# Nanobody CDR2 mutations against a cupin-domain protein

The target is the (S)-ureidoglycine aminohydrolase cupin domain-containing protein from Pseudomonadota, and the binder is a nanobody. Both the structures and the outcomes on this page are computed, not measured, so experiments could turn out differently.

Target: MTIQKFADVTTAELPSLDLPGIDALMKDFATQGTSGAPITFGMFRMSSGEPLAYDYEFDEYKLVLEGEIDVKDESGTTTTFTTGDVIQFAKGDKVVFSSASTGLAFYVAQR

Starting nanobody: DVQLQASGGGSVQAGGSLRLSCVASQNISDGALMGWYRQVPGSQRERVALITAYMKAYAGSVEGRFTISRDNAKNSIYLQMNNLKPEDSAVYYCRAEPDRPYWGQGTQVTVSS

Predicted structure:
């Protein structure tokens, strides 16, 4: 039997990235596909404070579940994502996360 | 137990570069969080960069100037520090967290104006 439940992930306590002035919480909950095509899901919370610079080394989708997350790309363009929006990231992307308040996202990444 | 050996510190003029190295006594899994912290006397250690197998993140004060990297064949992580400023002067510590946190001894970086 390979079906597995991960209960209550949207309310789970998330550890801090512990970067000064940056209010960013993140936890990978599980990885599957160890035979060659791994996929990981987790939760990310970005809150107001100093922005978070983040270098992607994998493809990922984030779904915003509550609030708002701002993403600035390398061109300097900032896009705001709110509840129900999906954000696509590709390997090699360099982005800056911020929020005027707080935003919670579920993510699935190829890693 | 994992033991970490940090090196590469030294004195440099503002605008200069240094590369810090941290060698682990055994292989650290790709999923383990690794990183660099720094400490100025009288302050708490603060993380300046982190790396996993899949991502890197940086404190705003070093973004664009510092680059963390990993060489699994050598059980090592590195911190390339470019365009150094006097405020980067600190003792730098590496940290690995495979199952629990392990710390290296510090290496002093001094940047003079």
């Amino acid at each position: 039997m390979t079906i597995q439940k991960f209960a209550d992930v949207t309310t789970a306590e998330l550890p801090s990235l512990d970067l000064p002035g940056i209010d960013a919480l993140m936890k990978d909950f599980a990885t599957q596909g160890t035979s060659g095509a791994p996929i990981t899901f987790g939760m990310f919370r970005m809150s107001s404070g100093e922005p978070l610079a983040y270098d992607y080394e994998f493809d990922e989708y984030k779904l915003v579940l509550e609030g708002e997350i701002d993403v600035k790309d390398e061109s300097g363009t900032t896009t705001t994502f709110t509840t129900g929006d999906v954000i696509q990231f590709a390997k090699g992307d360099k982005v800056v996360f911020s929020s005027a308040s707080t935003g919670l996202a579920f993510y699935v990444a190829q890693r | 137990d994992v033991q970490l050996q940090a090196s590469g510190g030294g004195s440099v003029q503002a605008g200069g570069s240094l590369r810090l190295s941290c060698v682990a006594s055994q292989n650290i899994s790709d999923g383990a969080l690794m990183g660099w912290y720094r400490q100025v006397p009288g302050s708490q250690r603060e993380r300046v960069a982190l790396i996993t197998a899949y991502m890197k993140a940086y404190a705003g004060s070093v973004e664009g100037r510092f680059t963390i990297s990993r060489d699994n064949a050598k059980n090592s992580i590195y911190l390339q520090m470019n365009n150094l400023k006097p405020e980067d002067s600190a003792v730098y510590y590496c940290r690995a967290e495979p199952d629990r946190p392990y710390w290296g001894q510090g290496t002093q970086v001094t940047v003079s104006s």

Residues are numbered sequentially along each chain shown, not by an antibody scheme.

## The site

The target surface combines strands with neighboring loops. One loop offers Leu17, Asp18, Leu19 and Pro20, a mostly greasy patch with one acid. Strand residues include Met26, Asp28, Ala53, Tyr54 and Asp55, and close by lie Glu57, Phe58 and Arg111. A binder therefore meets hydrophobic surface broken up by negative charges and one prominent positive charge.

The starting nanobody meets this site mainly through CDR2, with help from framework residues. Its Lys56 forms a salt bridge with target Glu57, Arg47 hydrogen-bonds to the backbone of target Leu17, and Glu46 and Ala59 rest against target Pro20.

Each step below applies its mutations to the current lead, meaning the best design so far. A variant replaces the lead only if it is predicted to bind better.

## Tyr54→Phe

In our computational screen, Tyr54→Phe is predicted to leave binding about unchanged, so the starting design stays the current lead. Tyr54, in CDR2, packs against target Phe58 and Arg111 and shares a backbone-to-backbone hydrogen bond with target Glu57. Phe54 keeps the packing but not that bond, and framework Tyr37 loses its hydrogen bond to target Asp18. The mutation removes only a hydroxyl, and the retained aromatic packing may be why little changes overall.

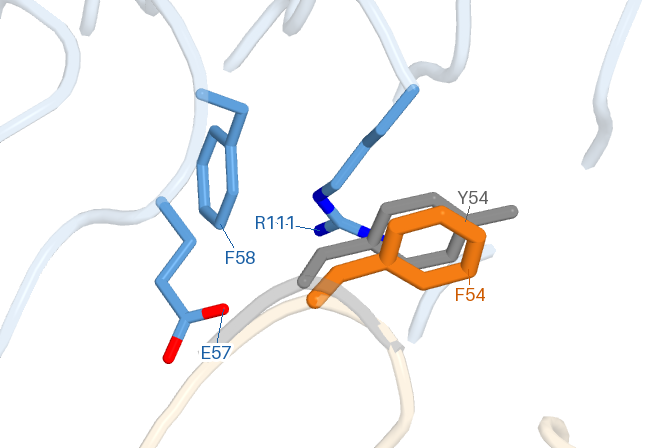
Tyr54→Phe beside target Glu57, Phe58 and Arg111, with the old side chain in gray, the new one in orange and the target's residues in blue. In every panel, a dashed line is a polar contact in that particular model; the text counts only contacts that most of the models share.

## Tyr58→Asn

Under Tyr58→Asn, the interface with the target is predicted to become weaker, and the lead is unchanged. Tyr58 sits late in CDR2, where it makes light contact with target Leu19, Ile22, Ala53 and Asp55. The model cannot place Asn58 with confidence. Asparagine is smaller and not aromatic, so it probably covers this mixed patch less well.

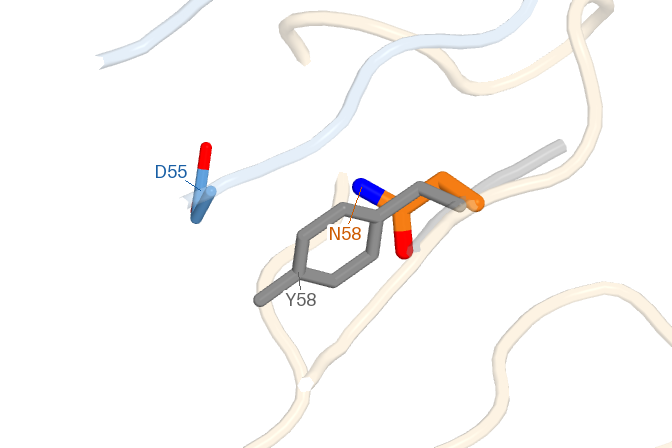
Tyr58→Asn beside target Asp55.

## Ala53→Met + Ala59→Met

In the modelled complex, the Ala53→Met + Ala59→Met variant binds more favorably than the current lead and replaces it. Both positions are in CDR2. Ala53 has no lasting contact with the target, while Met53 lightly brushes Glu57 and Phe58. Residue 59 rests on target Pro20 before and after. The longer hydrophobic side chains plausibly suit the greasy parts of the site, but the two mutations arrive together, so neither can be credited alone. Tyr37 again loses its hydrogen bond to target Asp18, evidently without spoiling the result.

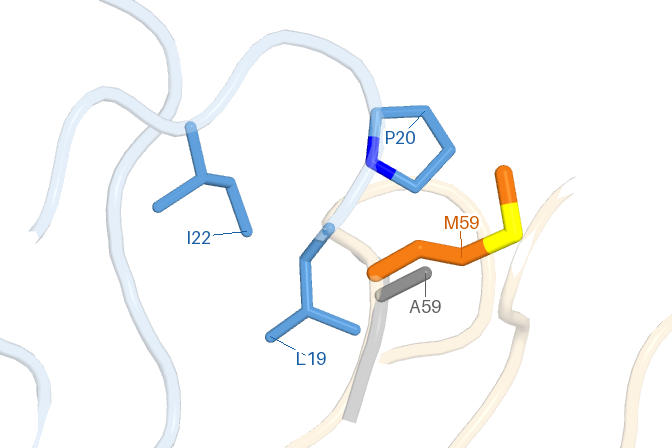
Ala59→Met beside target Leu19, Pro20 and Ile22.

## Tyr54→Met

With Tyr54→Met, this binder is predicted to grip the target better, and the variant becomes the current lead. Met54 keeps everything recorded for Tyr54: packing against target Phe58 and Arg111, and the backbone-to-backbone hydrogen bond with Glu57. The differences are next door, where Met55 now packs against target Met26 and Lys56 against Glu57. The gain may come from a flexible, unbranched side chain letting its neighbors settle more closely, though the contacts only hint at this.

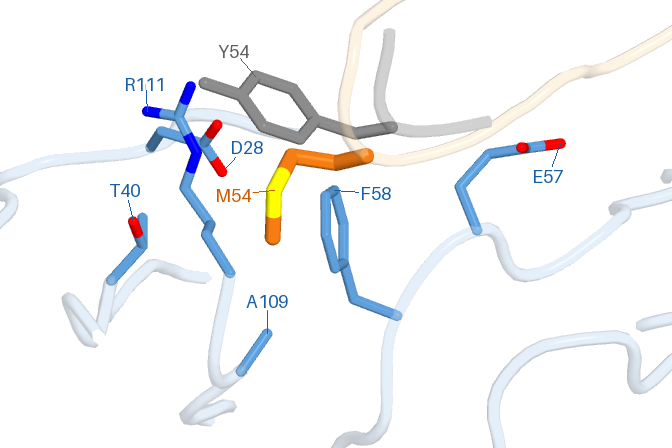
Tyr54→Met beside target Asp28, Thr40, Glu57, Phe58, Ala109 and Arg111.

## Thr52→Ile + Tyr58→Phe + Met59→Leu

When Thr52→Ile + Tyr58→Phe + Met59→Leu is introduced into the current lead, predicted binding declines sharply, so the lead stays. In the lead, Thr52 grazes target Glu57, Tyr58 shares a backbone-to-backbone hydrogen bond with target Ala53, and Met59 rests on Pro20. None of the three replacements has a reliable modelled position. Two polar hydroxyls are lost at once, which may hurt near the acidic residues, but this step cannot say which mutation does the damage.

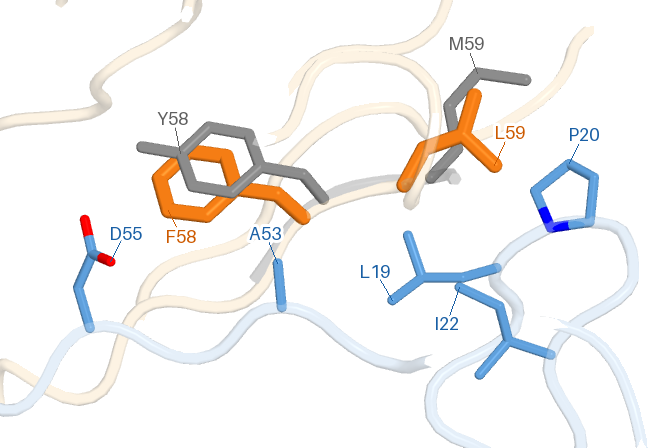
Tyr58→Phe and Met59→Leu beside target Leu19, Pro20, Ile22, Ala53 and Asp55.

## Leu33→Ser + Met54→Tyr

In our computational screen, Leu33→Ser + Met54→Tyr is predicted to weaken binding by a large margin, and the lead is kept. Residue 33, in CDR1, has no steady contact with the target in either form. Tyr54 still packs against target Phe58 and Arg111, but its backbone hydrogen bond with Glu57 disappears, as does the packing of Met55 against Met26. Those losses fit a weaker interface. Restoring tyrosine undoes an earlier gain, yet the drop is large and Leu33→Ser may contribute to it.

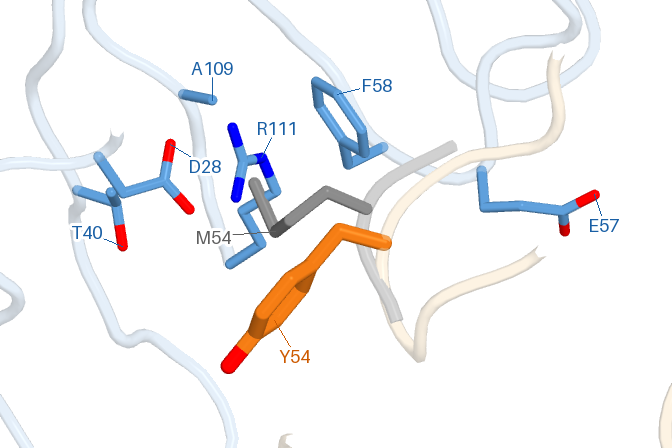
Met54→Tyr beside target Asp28, Thr40, Glu57, Phe58, Ala109 and Arg111.

## Tyr58→Phe

Under Tyr58→Phe, the interface with the target is predicted to become much weaker, and the lead does not change. The mutation stands alone here and removes a single hydroxyl. Phe58 still makes light contact with target Leu19, Ile22, Ala53 and Asp55, but the backbone-to-backbone hydrogen bond with Ala53 is gone. The ring alone is evidently not enough; the hydroxyl probably matters in this polar corner, although the contacts do not show how its removal disturbs the backbone.

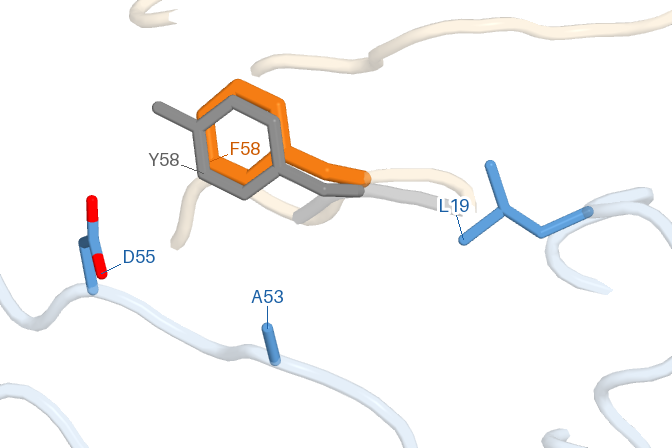
Tyr58→Phe beside target Leu19, Ala53 and Asp55.

## Met53→Ile + Met54→Leu

In the modelled complex, the Met53→Ile + Met54→Leu variant binds about as favorably as the current lead, which therefore stays. Ile53 keeps the packing against target Phe58 and adds Arg111. Leu54 keeps its hydrogen bond with Glu57 and its contacts with Phe58 and Arg111, and adds Thr40 and Ala109. These are swaps of one hydrophobic side chain for another, which may explain the tie; the extra contacts bring no predicted benefit.

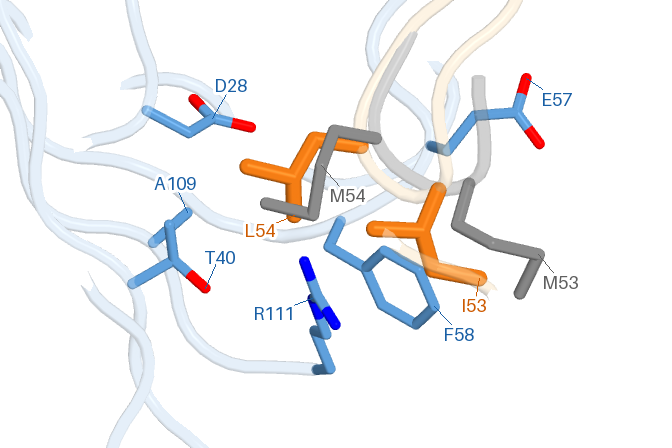
Met53→Ile and Met54→Leu beside target Asp28, Thr40, Glu57, Phe58, Ala109 and Arg111.

## Met53→Pro + Met54→Phe + Lys56→Ile

With Met53→Pro + Met54→Phe + Lys56→Ile, this binder is predicted to grip the target far worse, so the lead holds its place. Lys56 makes a salt bridge with target Glu57, packs against Asp55 and Glu57, and shares a backbone-to-backbone hydrogen bond with Asp55. Isoleucine has no charge to offer these two acids, a likely part of the loss. Proline may also disturb the loop. No replacement is placed with confidence, and the shares of blame stay unknown.

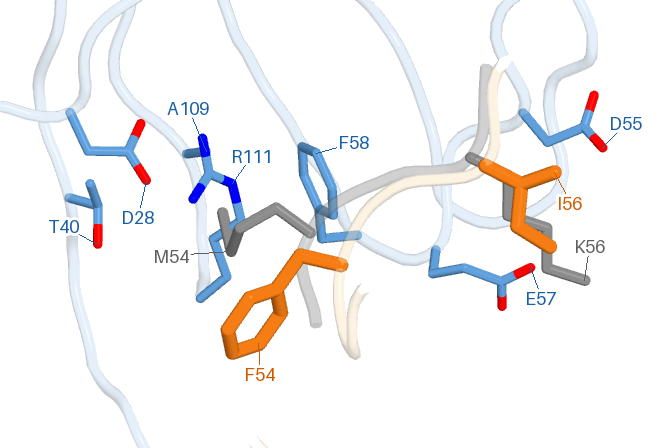
Met54→Phe and Lys56→Ile beside target Asp28, Thr40, Asp55, Glu57, Phe58, Ala109 and Arg111.

## Thr52→Asn + Met55→His + Glu97→Asp

When Thr52→Asn + Met55→His + Glu97→Asp is introduced into the current lead, predicted binding improves, and this variant takes over as lead. Met55 packs against target Met26 and Tyr54. His55 keeps both, adds Asp28 and Tyr107, and hydrogen-bonds to Asp28 and Tyr54. Asn52 only skims Asp28, and residue 97, in CDR3, has no steady contact either way.

Elsewhere, Tyr58 gains a hydrogen bond to target Asp55, while Met54 exchanges its backbone hydrogen bond with Glu57 for one to target Tyr54. A polar aromatic side chain suits this mix of acid and tyrosines, so His55 is the likeliest contributor, but the step does not isolate it.

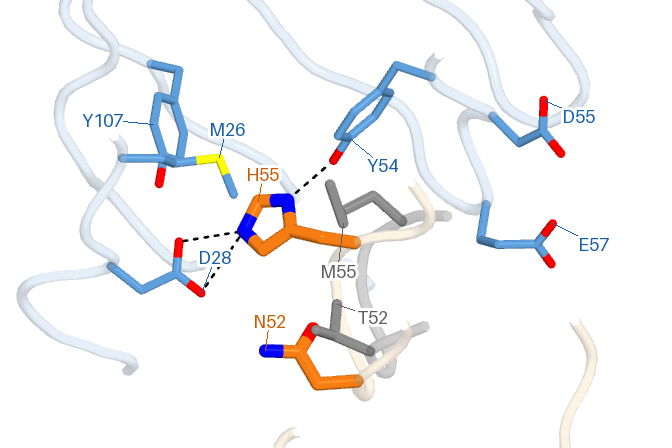
Thr52→Asn and Met55→His beside target Met26, Asp28, Tyr54, Asp55, Glu57 and Tyr107.

## His55→Met

In our computational screen, His55→Met is predicted to weaken binding severely, and the lead with His55 remains. This mutation reverses one change from the previous step and leaves the other two in place. Methionine cannot replace the side-chain hydrogen bonds to target Asp28 and Tyr54, and the model finds no dependable position for it. The result supports histidine as important at this position, at least alongside Asn52 and Asp97.

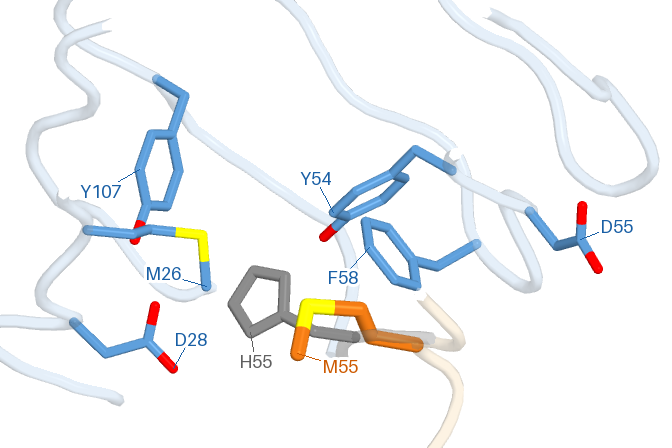
His55→Met beside target Met26, Asp28, Tyr54, Asp55, Phe58 and Tyr107.

## Ala57→Asn

Under Ala57→Asn, the interface with the target is predicted to become much weaker, and the lead stands. Ala57 lies in CDR2 between two heavily engaged residues, Lys56 and Tyr58, and touches target Leu19, Leu52, Ala53 and Tyr54 only lightly. Asn57 has no trustworthy modelled placement. A bulkier, polar side chain probably fits poorly against these largely hydrophobic neighbors.

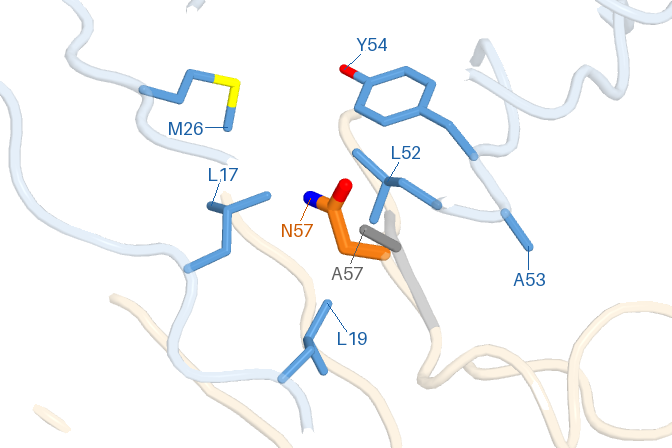
Ala57→Asn, the variant laid onto the earlier design's pose, beside target Leu17, Leu19, Met26, Leu52, Ala53 and Tyr54.

## Tyr58→His

In the modelled complex, the Tyr58→His variant binds far less favorably than the current lead, which is retained. In this lead, Tyr58 packs against target Ala53 and Asp55, hydrogen-bonds to Asp55, and keeps its backbone-to-backbone bond with Ala53. The position of His58 is unclear. Histidine is both aromatic and polar, so those traits alone do not seem to suffice; its smaller size may leave it short of what tyrosine reaches.

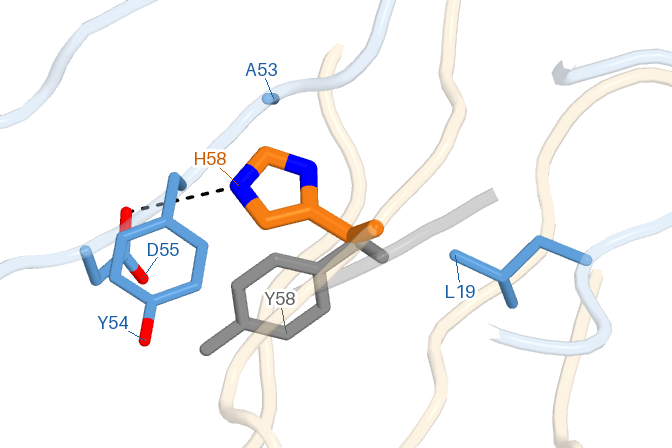
Tyr58→His beside target Leu19, Ala53, Tyr54 and Asp55.

## Lys56→Val + Tyr58→Val

With Lys56→Val + Tyr58→Val, this binder is predicted to grip the target far worse, and the lead is untouched. The pair gives up the lysine's salt bridge with target Glu57 and the tyrosine's hydrogen bond to Asp55. Valine is short and uncharged, so it can supply neither interaction. Neither valine is confidently positioned, and the separate costs cannot be told apart here.

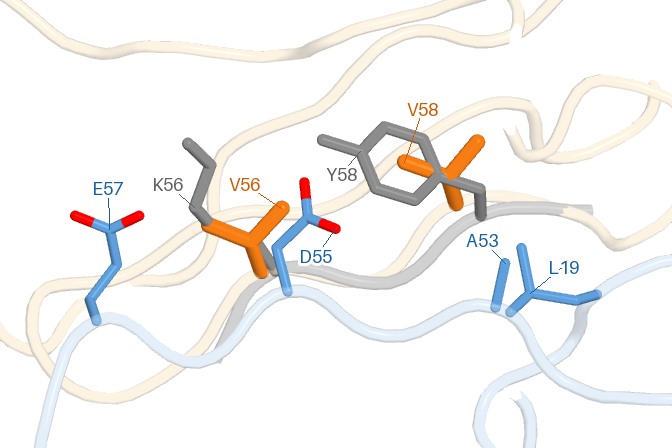
Lys56→Val and Tyr58→Val, the variant laid onto the earlier design's pose, beside target Leu19, Ala53, Asp55 and Glu57.

## Ala57→Gln + Tyr58→Trp

When Ala57→Gln + Tyr58→Trp is introduced into the current lead, predicted binding declines steeply, and the lead carries on. Both side chains grow, at a small residue that only grazes the target and at a tyrosine that is closely engaged with Ala53 and Asp55. The model settles on no pose for either. Extra bulk is a plausible cause, but the two mutations are not separated.

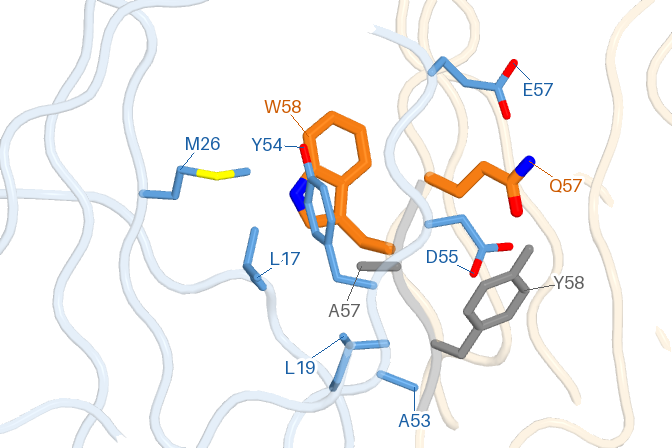
Ala57→Gln and Tyr58→Trp, the variant laid onto the earlier design's pose, beside target Leu17, Leu19, Met26, Ala53, Tyr54, Asp55 and Glu57.

## Leu50→Tyr + Met53→Val + Tyr58→Phe

In our computational screen, Leu50→Tyr + Met53→Val + Tyr58→Phe is predicted to weaken binding greatly, so the lead is kept. Leu50, at the start of CDR2, packs against target Leu17, and Met53 against Arg111. All three new side chains are poorly defined in the model. Losing the hydroxyl of Tyr58 probably contributes, since the same mutation alone is costly in an earlier lead; what the other two add is unknown.

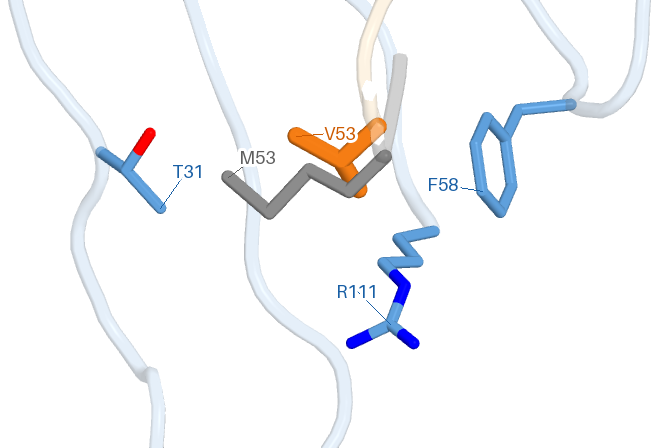
Met53→Val, the variant laid onto the earlier design's pose, beside target Thr31, Phe58 and Arg111.

## Leu50→Ile + Met54→Tyr

Under Leu50→Ile + Met54→Tyr, the interface with the target is predicted to become much weaker, and the lead stays put. Met54 packs against target Thr40 and Phe58, and its backbone hydrogen-bonds to target Tyr54. Leu50 rests on Leu17. Neither replacement is reliably placed. Leucine to isoleucine is a mild change, so the rigid, bulkier tyrosine may be the larger problem, but the pair leaves this open.

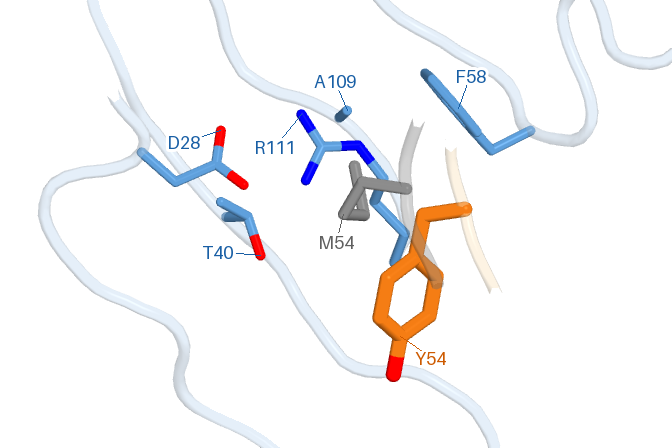
Met54→Tyr beside target Asp28, Thr40, Phe58, Ala109 and Arg111.

## Met53→Phe + Met54→His + Lys56→Asp

In the modelled complex, the Met53→Phe + Met54→His + Lys56→Asp variant binds far less favorably than the current lead, which remains in force. Lys56 faces target Asp55 and Glu57, and aspartate there puts a negative charge near two others. Repulsion is a likely part of the loss. The two methionines change at the same time, and with no firm placement for any of the three, their effects stay unresolved.

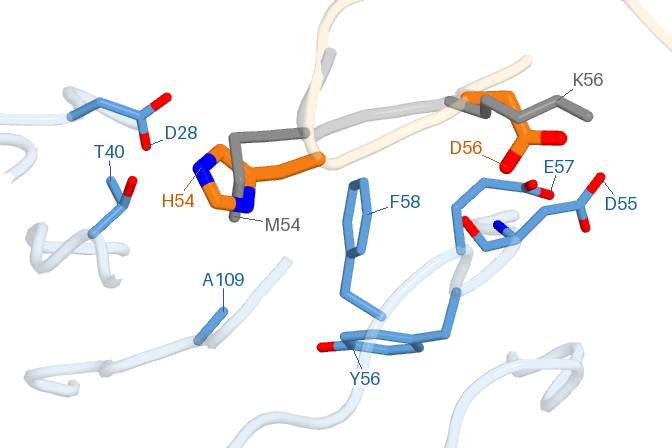
Met54→His and Lys56→Asp, the variant laid onto the earlier design's pose, beside target Asp28, Thr40, Asp55, Tyr56, Glu57, Phe58 and Ala109.

## Asp30→Ser + His55→Ser + Tyr58→Phe

With Asp30→Ser + His55→Ser + Tyr58→Phe, this binder is predicted to grip the target far worse, and the lead is not replaced. Asp30, in CDR1, forms a salt bridge with target Arg111, which uncharged serine cannot make. Serine is also too small to match the broad contacts of His55 with Met26, Asp28, Tyr54 and Tyr107. Each loss plausibly hurts, but the step does not divide the damage among the three.

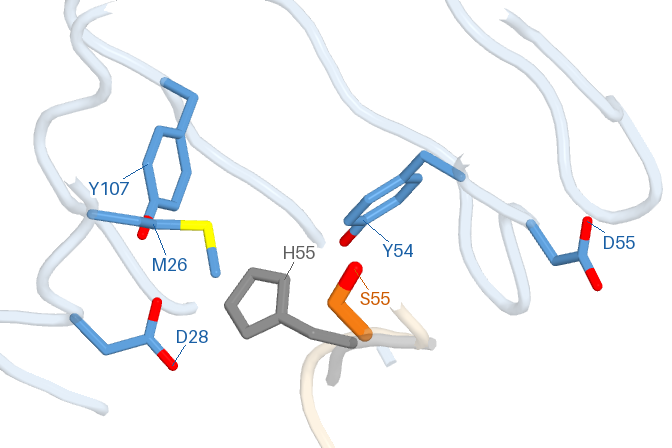
His55→Ser, the variant laid onto the earlier design's pose, beside target Met26, Asp28, Tyr54, Asp55 and Tyr107.

## The final design

The overall best is the lead set by Thr52→Asn + Met55→His + Glu97→Asp, which also carries Ala53→Met, Ala59→Met and Tyr54→Met. It is predicted to bind far better than the starting nanobody, and its modelled interface is held with moderate confidence.

Final nanobody: DVQLQASGGGSVQAGGSLRLSCVASQNISDGALMGWYRQVPGSQRERVALINMMHKAYMGSVEGRFTISRDNAKNSIYLQMNNLKPEDSAVYYCRADPDRPYWGQGTQVTVSS

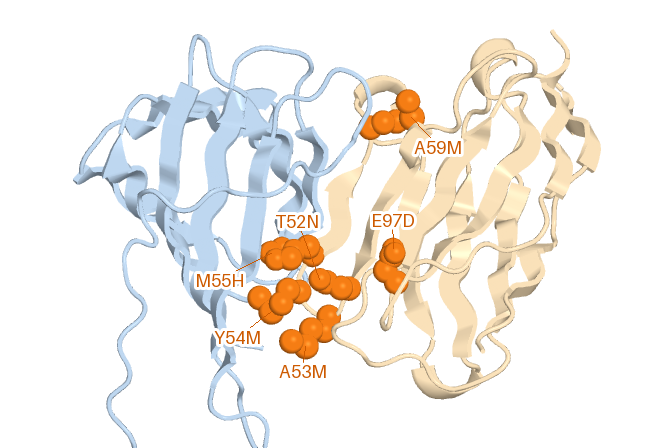
The whole final complex, with the target in pale blue, the binder in pale orange and the side chains that differ from the start as orange spheres.

## What this target wants from a binder

The predictions favor a CDR2 that alternates greasy and polar contacts. Position 58 has the clearest demand: keep tyrosine. Asparagine, phenylalanine and histidine each lose when tried alone, so both the ring and the hydroxyl appear to count. Valine and tryptophan fare no better, though only in combinations.

Position 55 favors histidine, which can pack and hydrogen-bond around target Asp28 and Tyr54. Going back to methionine is costly in the final design, and serine appears only in a losing combination. Position 57 favors a small residue: asparagine fails alone, and glutamine fails alongside another change.

Position 54 favors a flexible hydrophobic side chain. Methionine beats tyrosine in a direct comparison, and leucine looks tolerable when paired with Ile53. Phenylalanine merely matches tyrosine in the starting design. Methionine also serves at positions 53 and 59, but those two gains arrive together and cannot be divided.

Charge should complement the target. Lysine at 56 suits Asp55 and Glu57, and Asp30 suits Arg111. Every replacement tried at these positions loses, always in company, so the case rests partly on the contacts. Leu50 has similarly tentative support, as a greasy partner for target Leu17.

What to avoid, then, is negative charge facing the target's acids, bulk at position 57, and any trade of Tyr58 for a near relative. More contacts are no guarantee either: Ile53 with Leu54 gains several and is still predicted only to tie.